Client: A lone arginine stands among the acidic and hydrophobic residues of this site, on a Streptomyces DUF4352 domain-containing protein.

The target sequence is MPVLAEGESTTVRIPGDDTLGEPATEAEVTLTGLKQADRLPQGEYLDPETAEPGTTFVCLEFKVENTGGAEFDTAPLTRARWTGEDGETTTADQHIGGDCEGVGLEKEFLLNEAEPRPGEFVRGTTLLVVPDGRPGTLEFADDAERPLFRVETNPAP

My starting 65-residue minibinder is MTNEERRALIIKLSRFLQNTKDYLAAGNLKKAEKSAIKAIKAIEVLEADEEYRKMMGIDGEDDER

A model of the two together, with the target as the first chain:
């Protein structure tokens, strides 16, 4: 299972599901941005979006290029399982509130972008909340919980 | 379907519902509807499997022991 650093790509293959009438799909996923911050500035007219005590925000920007034969569902890229170095795990779902613009990732949330068709690509961000204070790993998985790739997180400096 | 396949489908159903909730919170009604339809399909398959299991128990007295 690949570990993506900023600028790196992996091929994500989602098997079909005959029971649900779902075709197999495939995309090249690139991690084009990775930022962590306790607060997300929202310009001069709004207070920052602030993470709950003991947590921090992780902003990921993905480029998703459809290399398969059917529309690619980007939902698996909007949540992850975080595991700390001590083995603590938690689910990190897309946080609603604020955005990643204030930390330099100006793309719209990926969950708000159209699903790319074959030959198309989209770029979008995923905003997650994870425990703070220690390194960890975000594991992204398909809707059947099959692992796809991981992204490492670090404590704030 | 096997018990293992049934459990896997329940996992997918749970994820489809979580996706629906997230899309609604973000105001993306098109994706929310698509994800909800996937959840409905998963439920229909589970209900069909439940009916199949009842029918297998109806085949004769012996198939229950």
């Amino acid at each position: 299972m690949p570990v993506l650093a900023e600028g790196e790509s992996t091929t994500v293959r989602i098997p079909g599901d005959d029971t649900l009438g779902e075709p197999a799909t495939e995309a090249e996923v690139t991690l084009t941005g990775l930022k962590q911050a306790d607060r997300l500035p929202q310009g001069e007219y709004l207070d920052p979006e602030t993470a709950e005590p003991g947590t921090t925000f992780v902003c990921l920007e993905f480029k998703v290029e459809n290399t398969g034969g059917a529309e690619f569902d980007t939902a698996p890229l909007t949540r992850a399982r975080w595991t700390g170095e001590d083995g603590e795990t938690t689910t990190a779902d897309q946080h609603i509130g604020g955005d990643c613009e204030g930390v330099g990732l100006e793309k719209e949330f990926l969950l708000n972008e159209a699903e790319p068709r074959p030959g198309e690509f989209v770029r979008g961000t995923t905003l997650l909340v994870v425990p703070d204070g220690r390194p960890g790993t975000l594991e992204f998985a398909d809707d059947a919980e099959r692992p796809l790739f991981r992204v490492e997180t670090n404590p704030a400096p | 379907m096997t018990n293992e396949e049934r459990r896997a489908l329940i996992i997918k159903l749970s994820r489809f519902l979580q996706n629906t909730k997230d899309y609604l919170a973000a105001g993306n009604l098109k994706k929310a509807e698509k994800s909800a339809i996937k959840a409905i399909k998963a439920i229909e398959v589970l209900e069909a499997d439940e009916e199949y299991r009842k029918m297998m128990g109806i085949d004769g007295e012996d198939d229950e022991r």

Consultant: Every structure and outcome here is computed, with no experiment behind it. That arginine is the target's R79. Replacements are always in the binder and build on the best design so far; the partners they touch are the target's.

Client: Would I regret ordering K to Y at position 12 with R to K at 15? In the first helix, K12 forms salt bridges with D17 and E22, and R15 rests against R79 and D143.

Consultant: Probably; predicted binding gets far worse. No reliable pose emerges. Tyrosine cannot pair charges with those acids, a plausible cause, though the replacements aren't separated.

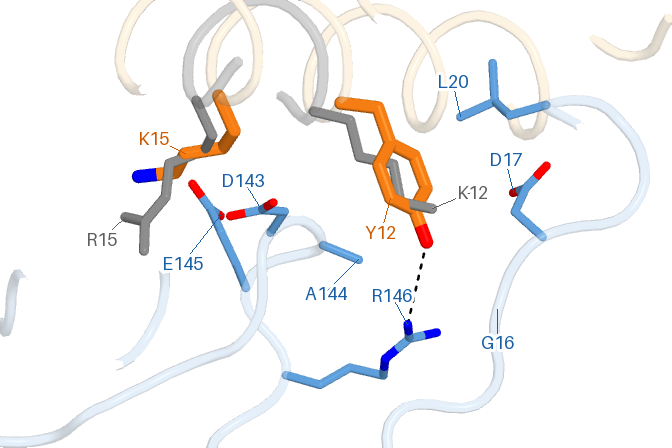
K to Y at 12 and R to K at 15 near target D17 and D143, with old side chains gray, new ones orange and target residues blue. Only one of the repeated predictions is pictured each time, with dashes for its possible hydrogen bonds; the text goes by what most predictions agree on, which may be fewer bonds.

Client: D to E at position 22 with Y to R at 23: keep or toss? D22 pairs with R79, and Y23 lies against L111.

Consultant: Toss; predicted binding worsens. R23 gains salt bridges to D73 and E115, but E22 sits near the like-charged D93, and binder N19 loses its hydrogen bond to R79. The losses apparently outweigh the gains.

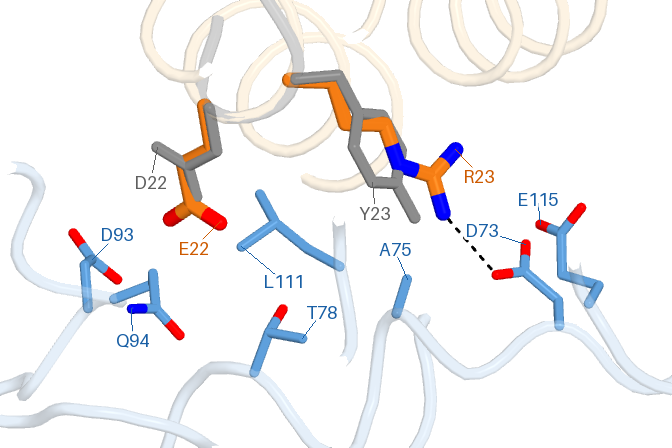
D to E at 22 and Y to R at 23, with target D73, D93 and E115.

Client: Comment on Y to F at position 23 with K to G at 38. Y23 meets L111, while K38, in the second helix, pairs with D73.

Consultant: They strongly disfavour predicted binding, leaving no dependable placement. Glycine removes a salt bridge and may loosen the helix, but the missing tyrosine hydroxyl could also matter.

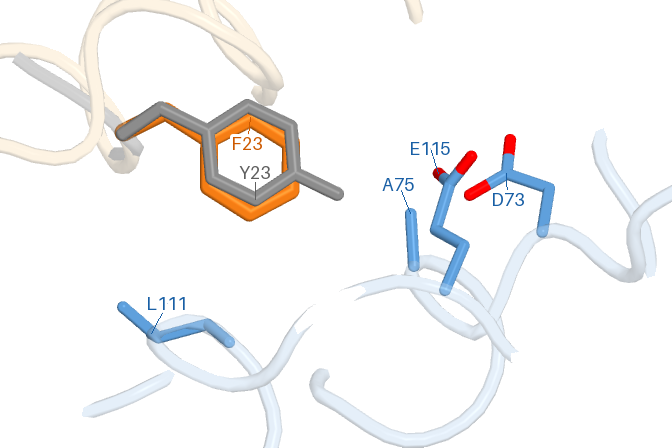
Y to F at 23, with target D73 and L111.

Client: Is binding worse or better with N to M at position 28 and A to L at 42? N28, in the loop between the helices, hydrogen-bonds to L111's backbone; A42 grazes L20.

Consultant: Far worse in the prediction, which finds no convincing complex. Methionine cannot make that bond, and leucine may crowd its neighbours.

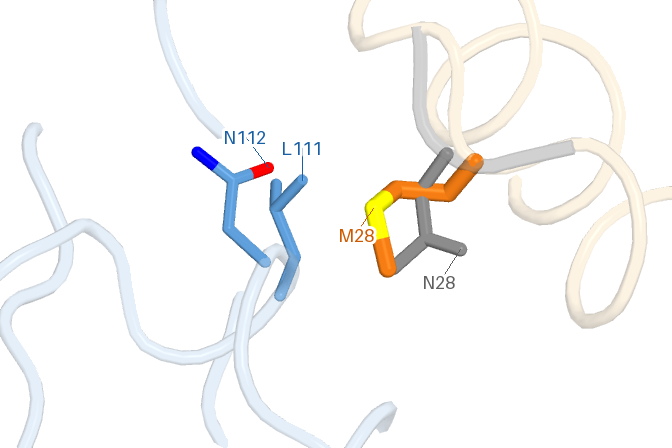
N to M at 28, with target L111 and N112.

Client: Can you tell me how I to L at position 11 with K to G at 31 fares? I11 contacts A144 and E145. K31 hydrogen-bonds to the backbone of L110, L111 and E113, and pairs with E115.

Consultant: Worse, most likely, by the model. L11 only brushes D143, and G31 has no lasting contact. Binder K34 picks up E115, which seemingly cannot make up for the lost backbone bonds.

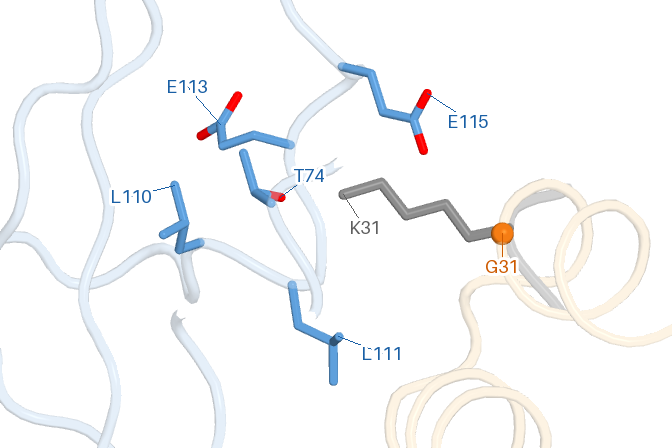
K to G at 31, with target L110, L111, E113 and E115.

Client: Would I regret Q to K at position 18 with N to F at 19? Q18 skims R79 and D93; N19 hydrogen-bonds to R79.

Consultant: Probably; predicted binding falls sharply, with no trustworthy pose. Lysine may repel R79, and phenylalanine gives up the hydrogen bond.

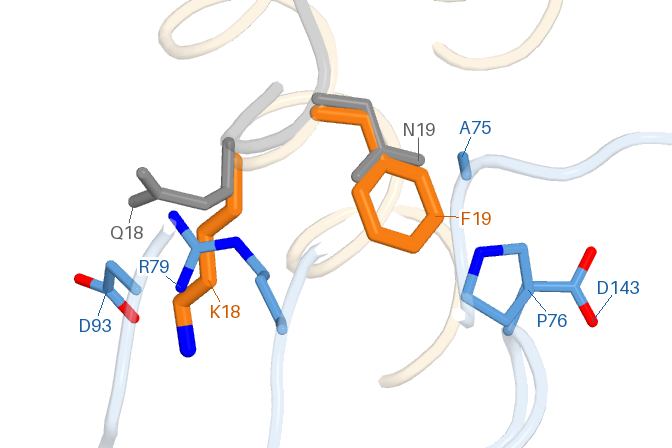
Q to K at 18 and N to F at 19, with target R79 and D93.

Client: At that same pair beside R79, Q to Y at position 18 with N to E at 19: keep or toss?

Consultant: Toss; modelled binding is far worse, and the placement is uncertain. Glutamate could suit arginine, so added bulk or nearby D143 may be the obstacle.

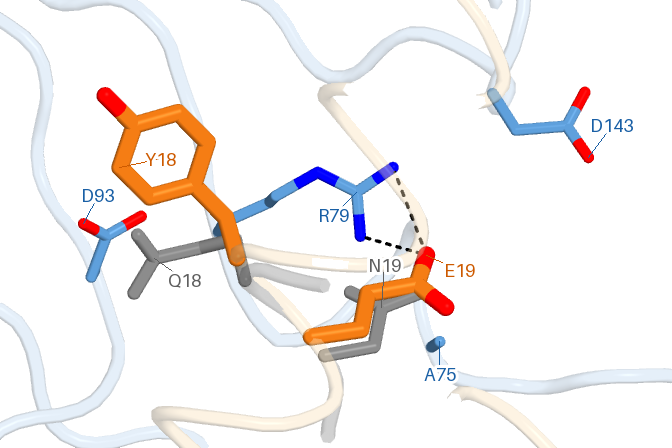
Q to Y at 18 and N to E at 19, with target R79 and D143.

Client: Comment on K to R at position 31 with K to E at 34. K31 holds the backbone around L111, and K34 pairs with E71.

Consultant: They disfavour predicted binding. R31 keeps E115 but, of the backbone bonds, only the one to E113. E34 gives up E71 and approaches E115, so repulsion probably contributes.

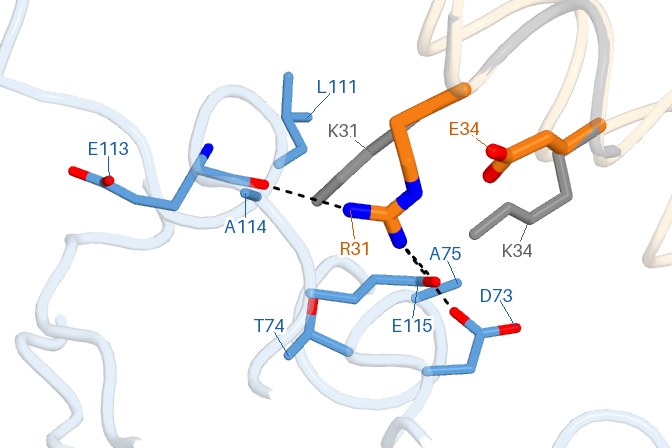
K to R at 31 and K to E at 34, with target E113 and E115.

Client: Is binding worse or better with K to F at position 12 and K to N at 34? Those lysines pair with D17, E22 and E71.

Consultant: Much worse, as modelled, with no credible pose. Removing two positive charges facing an acidic surface is the likely reason.

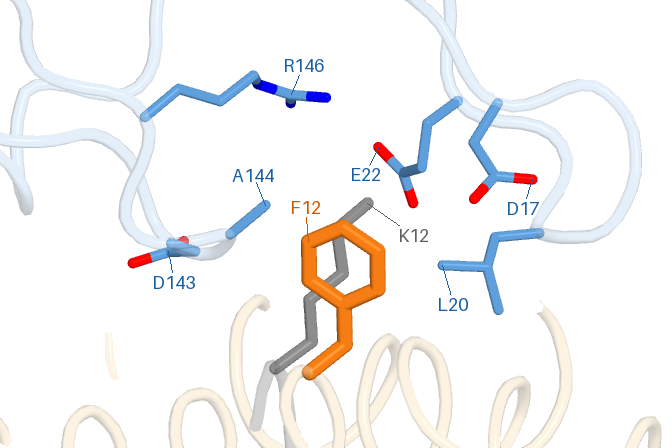
K to F at 12, with target D17 and E22.

Client: Which way does binding go with S to A at position 35 and D to T at 59? S35 is in the second helix and D59 in the tail; neither has a steady partner.

Consultant: Better, most likely, by the prediction, making this the best design so far. Neither new residue engages the target, so contacts don't explain it. Alanine may stabilise the helix, or shedding a negative charge may help.

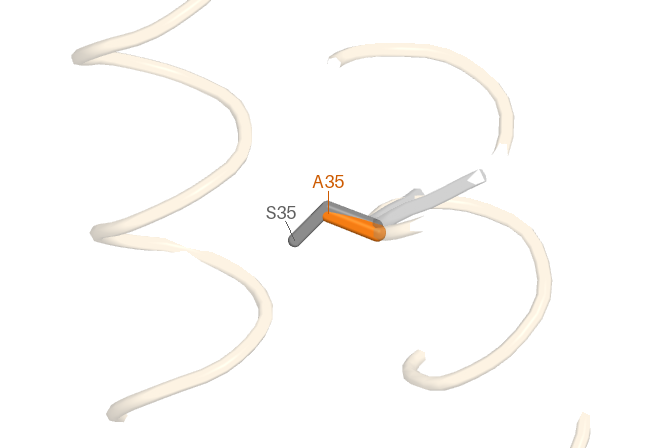
S to A at 35, with no target residue near enough to draw.

Client: Would I regret adding Y to Q at position 23 and K to F at 41? Y23 touches L111, and K41 touches L20.

Consultant: Probably; predicted binding gets far worse. Both contacts persist, and binder N28 gains a bond to N112, but binder K31 stops packing against E115. These shifts hardly explain so large a drop.

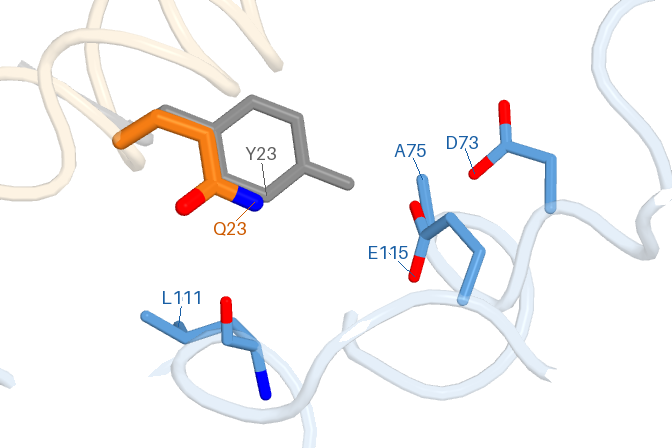
Y to Q at 23, with target L111 and E115.

Client: L to A at position 9 with N to D at 19: keep or toss? L9 leans on L20, and N19 now just brushes A75 and D143.

Consultant: Either; predicted binding is about the same, so neither is carried forward. D19 pairs with R79, but A9 scarcely reaches L20, and binder R15 loses its bonds to A141 and D143. Gains and losses may cancel.

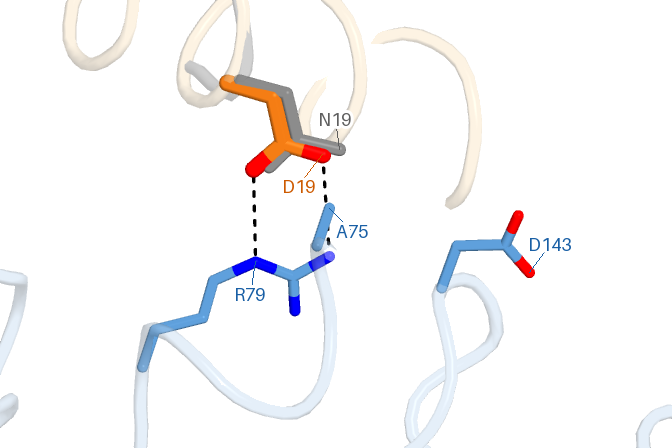
N to D at 19, with target A75, R79 and D143.

Client: Comment on N to D at position 19, again at that light contact, with K to M at 38, the partner of D73.

Consultant: They disfavour predicted binding. D19 again pairs with R79, and binder R15 loses the same bonds. M38 lies against L20 and E22. Given the previous variant, giving up D73 is a reasonable suspect.

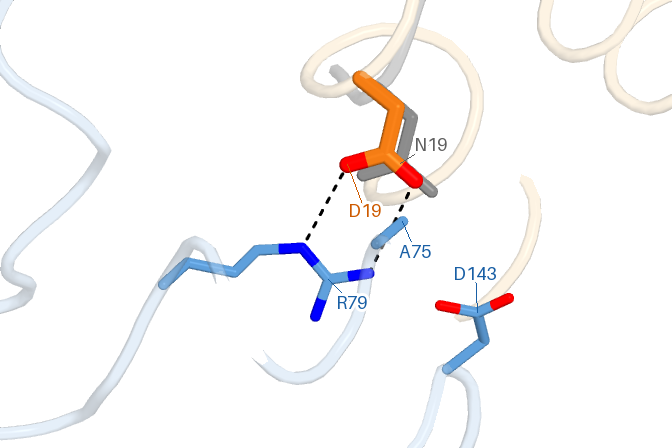
N to D at 19, beside target R79 and D143.

Client: Is binding worse or better with I to Q at position 11 and N to D at 28? I11 contacts E145, and N28 bonds to L111's backbone.

Consultant: Far worse in the model, with no settled pose. Aspartate cannot donate a hydrogen bond as asparagine does, and glutamine is less hydrophobic than isoleucine; either could matter.

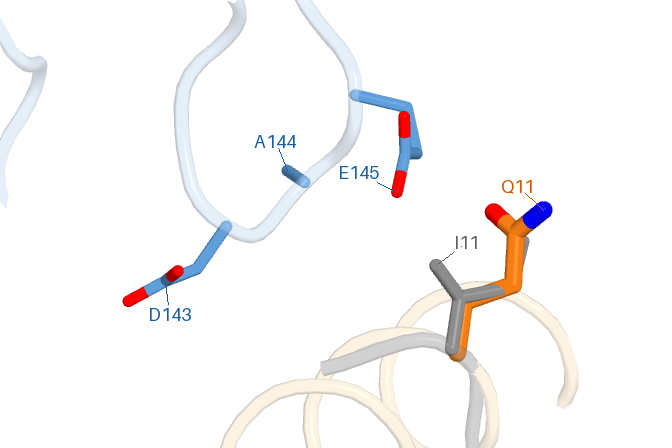
I to Q at 11, with target A144 and E145.

Client: Can you tell me how Y to W at position 23 with K to M at 31 fares? Y23 meets L111, and K31 now bonds to T74 as well as its backbone partners and E115.

Consultant: Far worse, most likely; no reliable complex is predicted. Methionine lacks the charged group behind those bonds, and tryptophan may be too large.

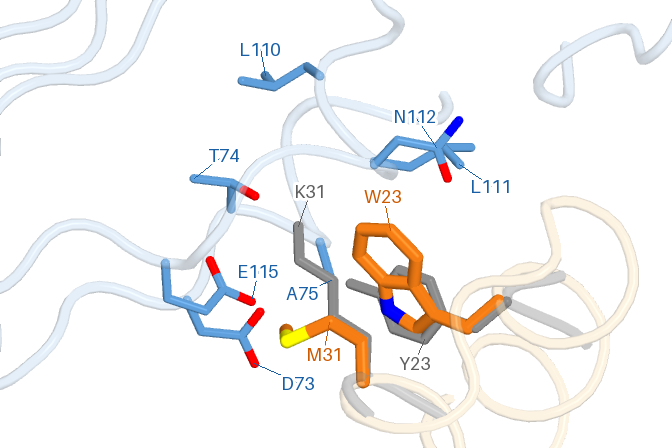
Y to W at 23 and K to M at 31, laid onto the earlier design's pose, with target T74, L111 and E115.

Client: Would I regret F to Y at position 16 with A to F at 26? F16 contacts L20 and D143; A26 barely reaches I96, L111 and N112.

Consultant: No, predicted binding improves, and this becomes the best design so far. Y16 keeps D143 and hydrogen-bonds to the target's E22. F26 nestles against Q94, I96, F109 and L111, a largely hydrophobic patch that alanine left mostly uncovered. Both plausibly contribute.

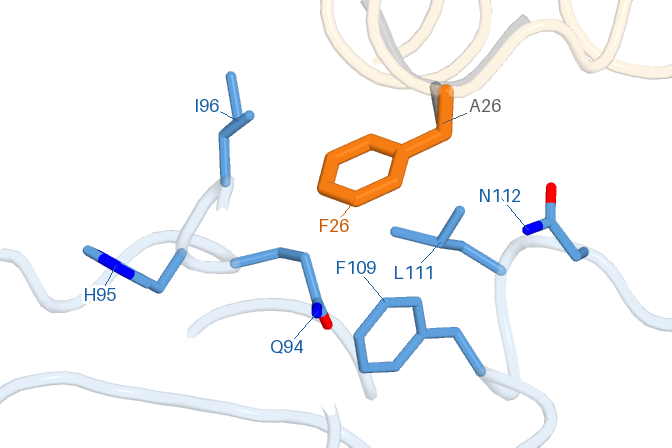
A to F at 26, with target Q94, I96, F109 and L111.

Client: K to R at position 31 with I to L at 58: keep or toss? K31 binds T74 and the backbone around L111; I58 has no steady partner.

Consultant: Either; predicted binding is essentially unchanged, so both originals stay. L58 makes no lasting contact. R31 loses L111 but keeps the other hydrogen bonds and pairs with D73 and E115. Arginine seems tolerable, hinting that E34 was the earlier trouble, though the background differs.

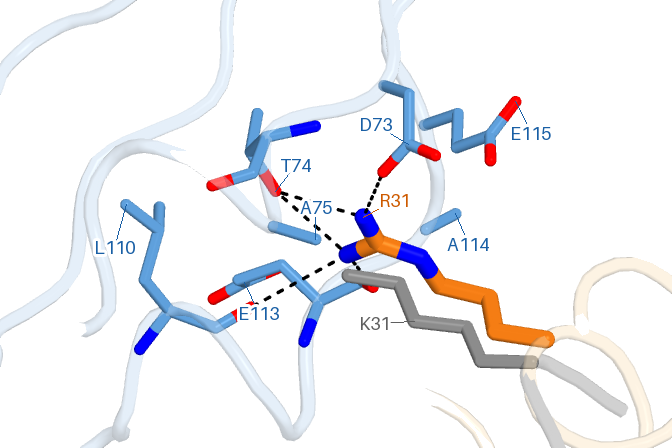
K to R at 31, with target D73, T74 and E115.

Client: Comment on Y to L at position 23 with K to N at 41, whose current partners are L111 and L20.

Consultant: They strongly disfavour predicted binding. L23 still meets L111, but N41 hardly reaches L20, and binder K31 loses its T74 bond and some packing. Tyrosine may help position that lysine.

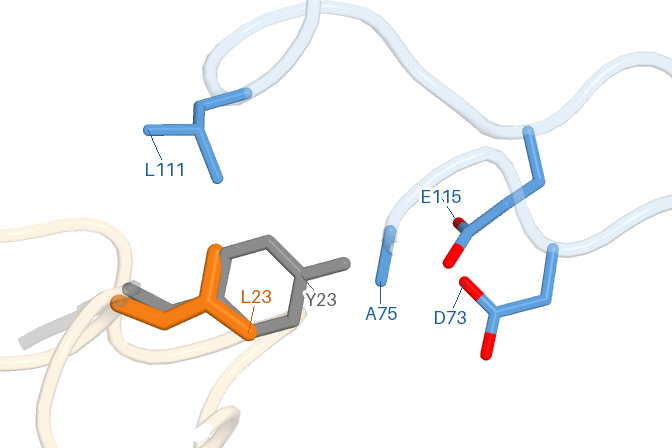
Y to L at 23, with target D73 and L111.

Client: Which design is best overall?

Consultant: The one with F to Y at 16, A to F at 26, S to A at 35 and D to T at 59. Its interface is confidently modelled, and its predicted binding far exceeds the start's.

Its sequence is MTNEERRALIIKLSRYLQNTKDYLAFGNLKKAEKAAIKAIKAIEVLEADEEYRKMMGITGEDDER

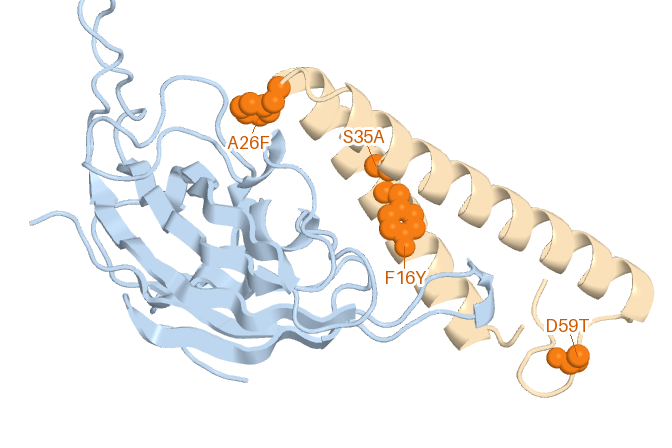
The final complex, with the target pale blue, the binder pale orange and the changed side chains as orange spheres.

Client: What does this target want from a binder?

Consultant: The predictions favour positive side chains at binder positions 12, 34 and 38, facing the target's acids, and lysine or arginine at 31, bonding to the backbone near L111. They favour D22 and a small polar residue at 19 beside R79, N28 as a backbone partner, Y16 reaching the target's E22, and Y23 and F26 covering the hydrophobic patch around L111.

They argue against removing those positive charges, crowding positions 18 and 19, or replacing Y23 or N28. Since replacements always came in pairs, each single-position preference remains an inference.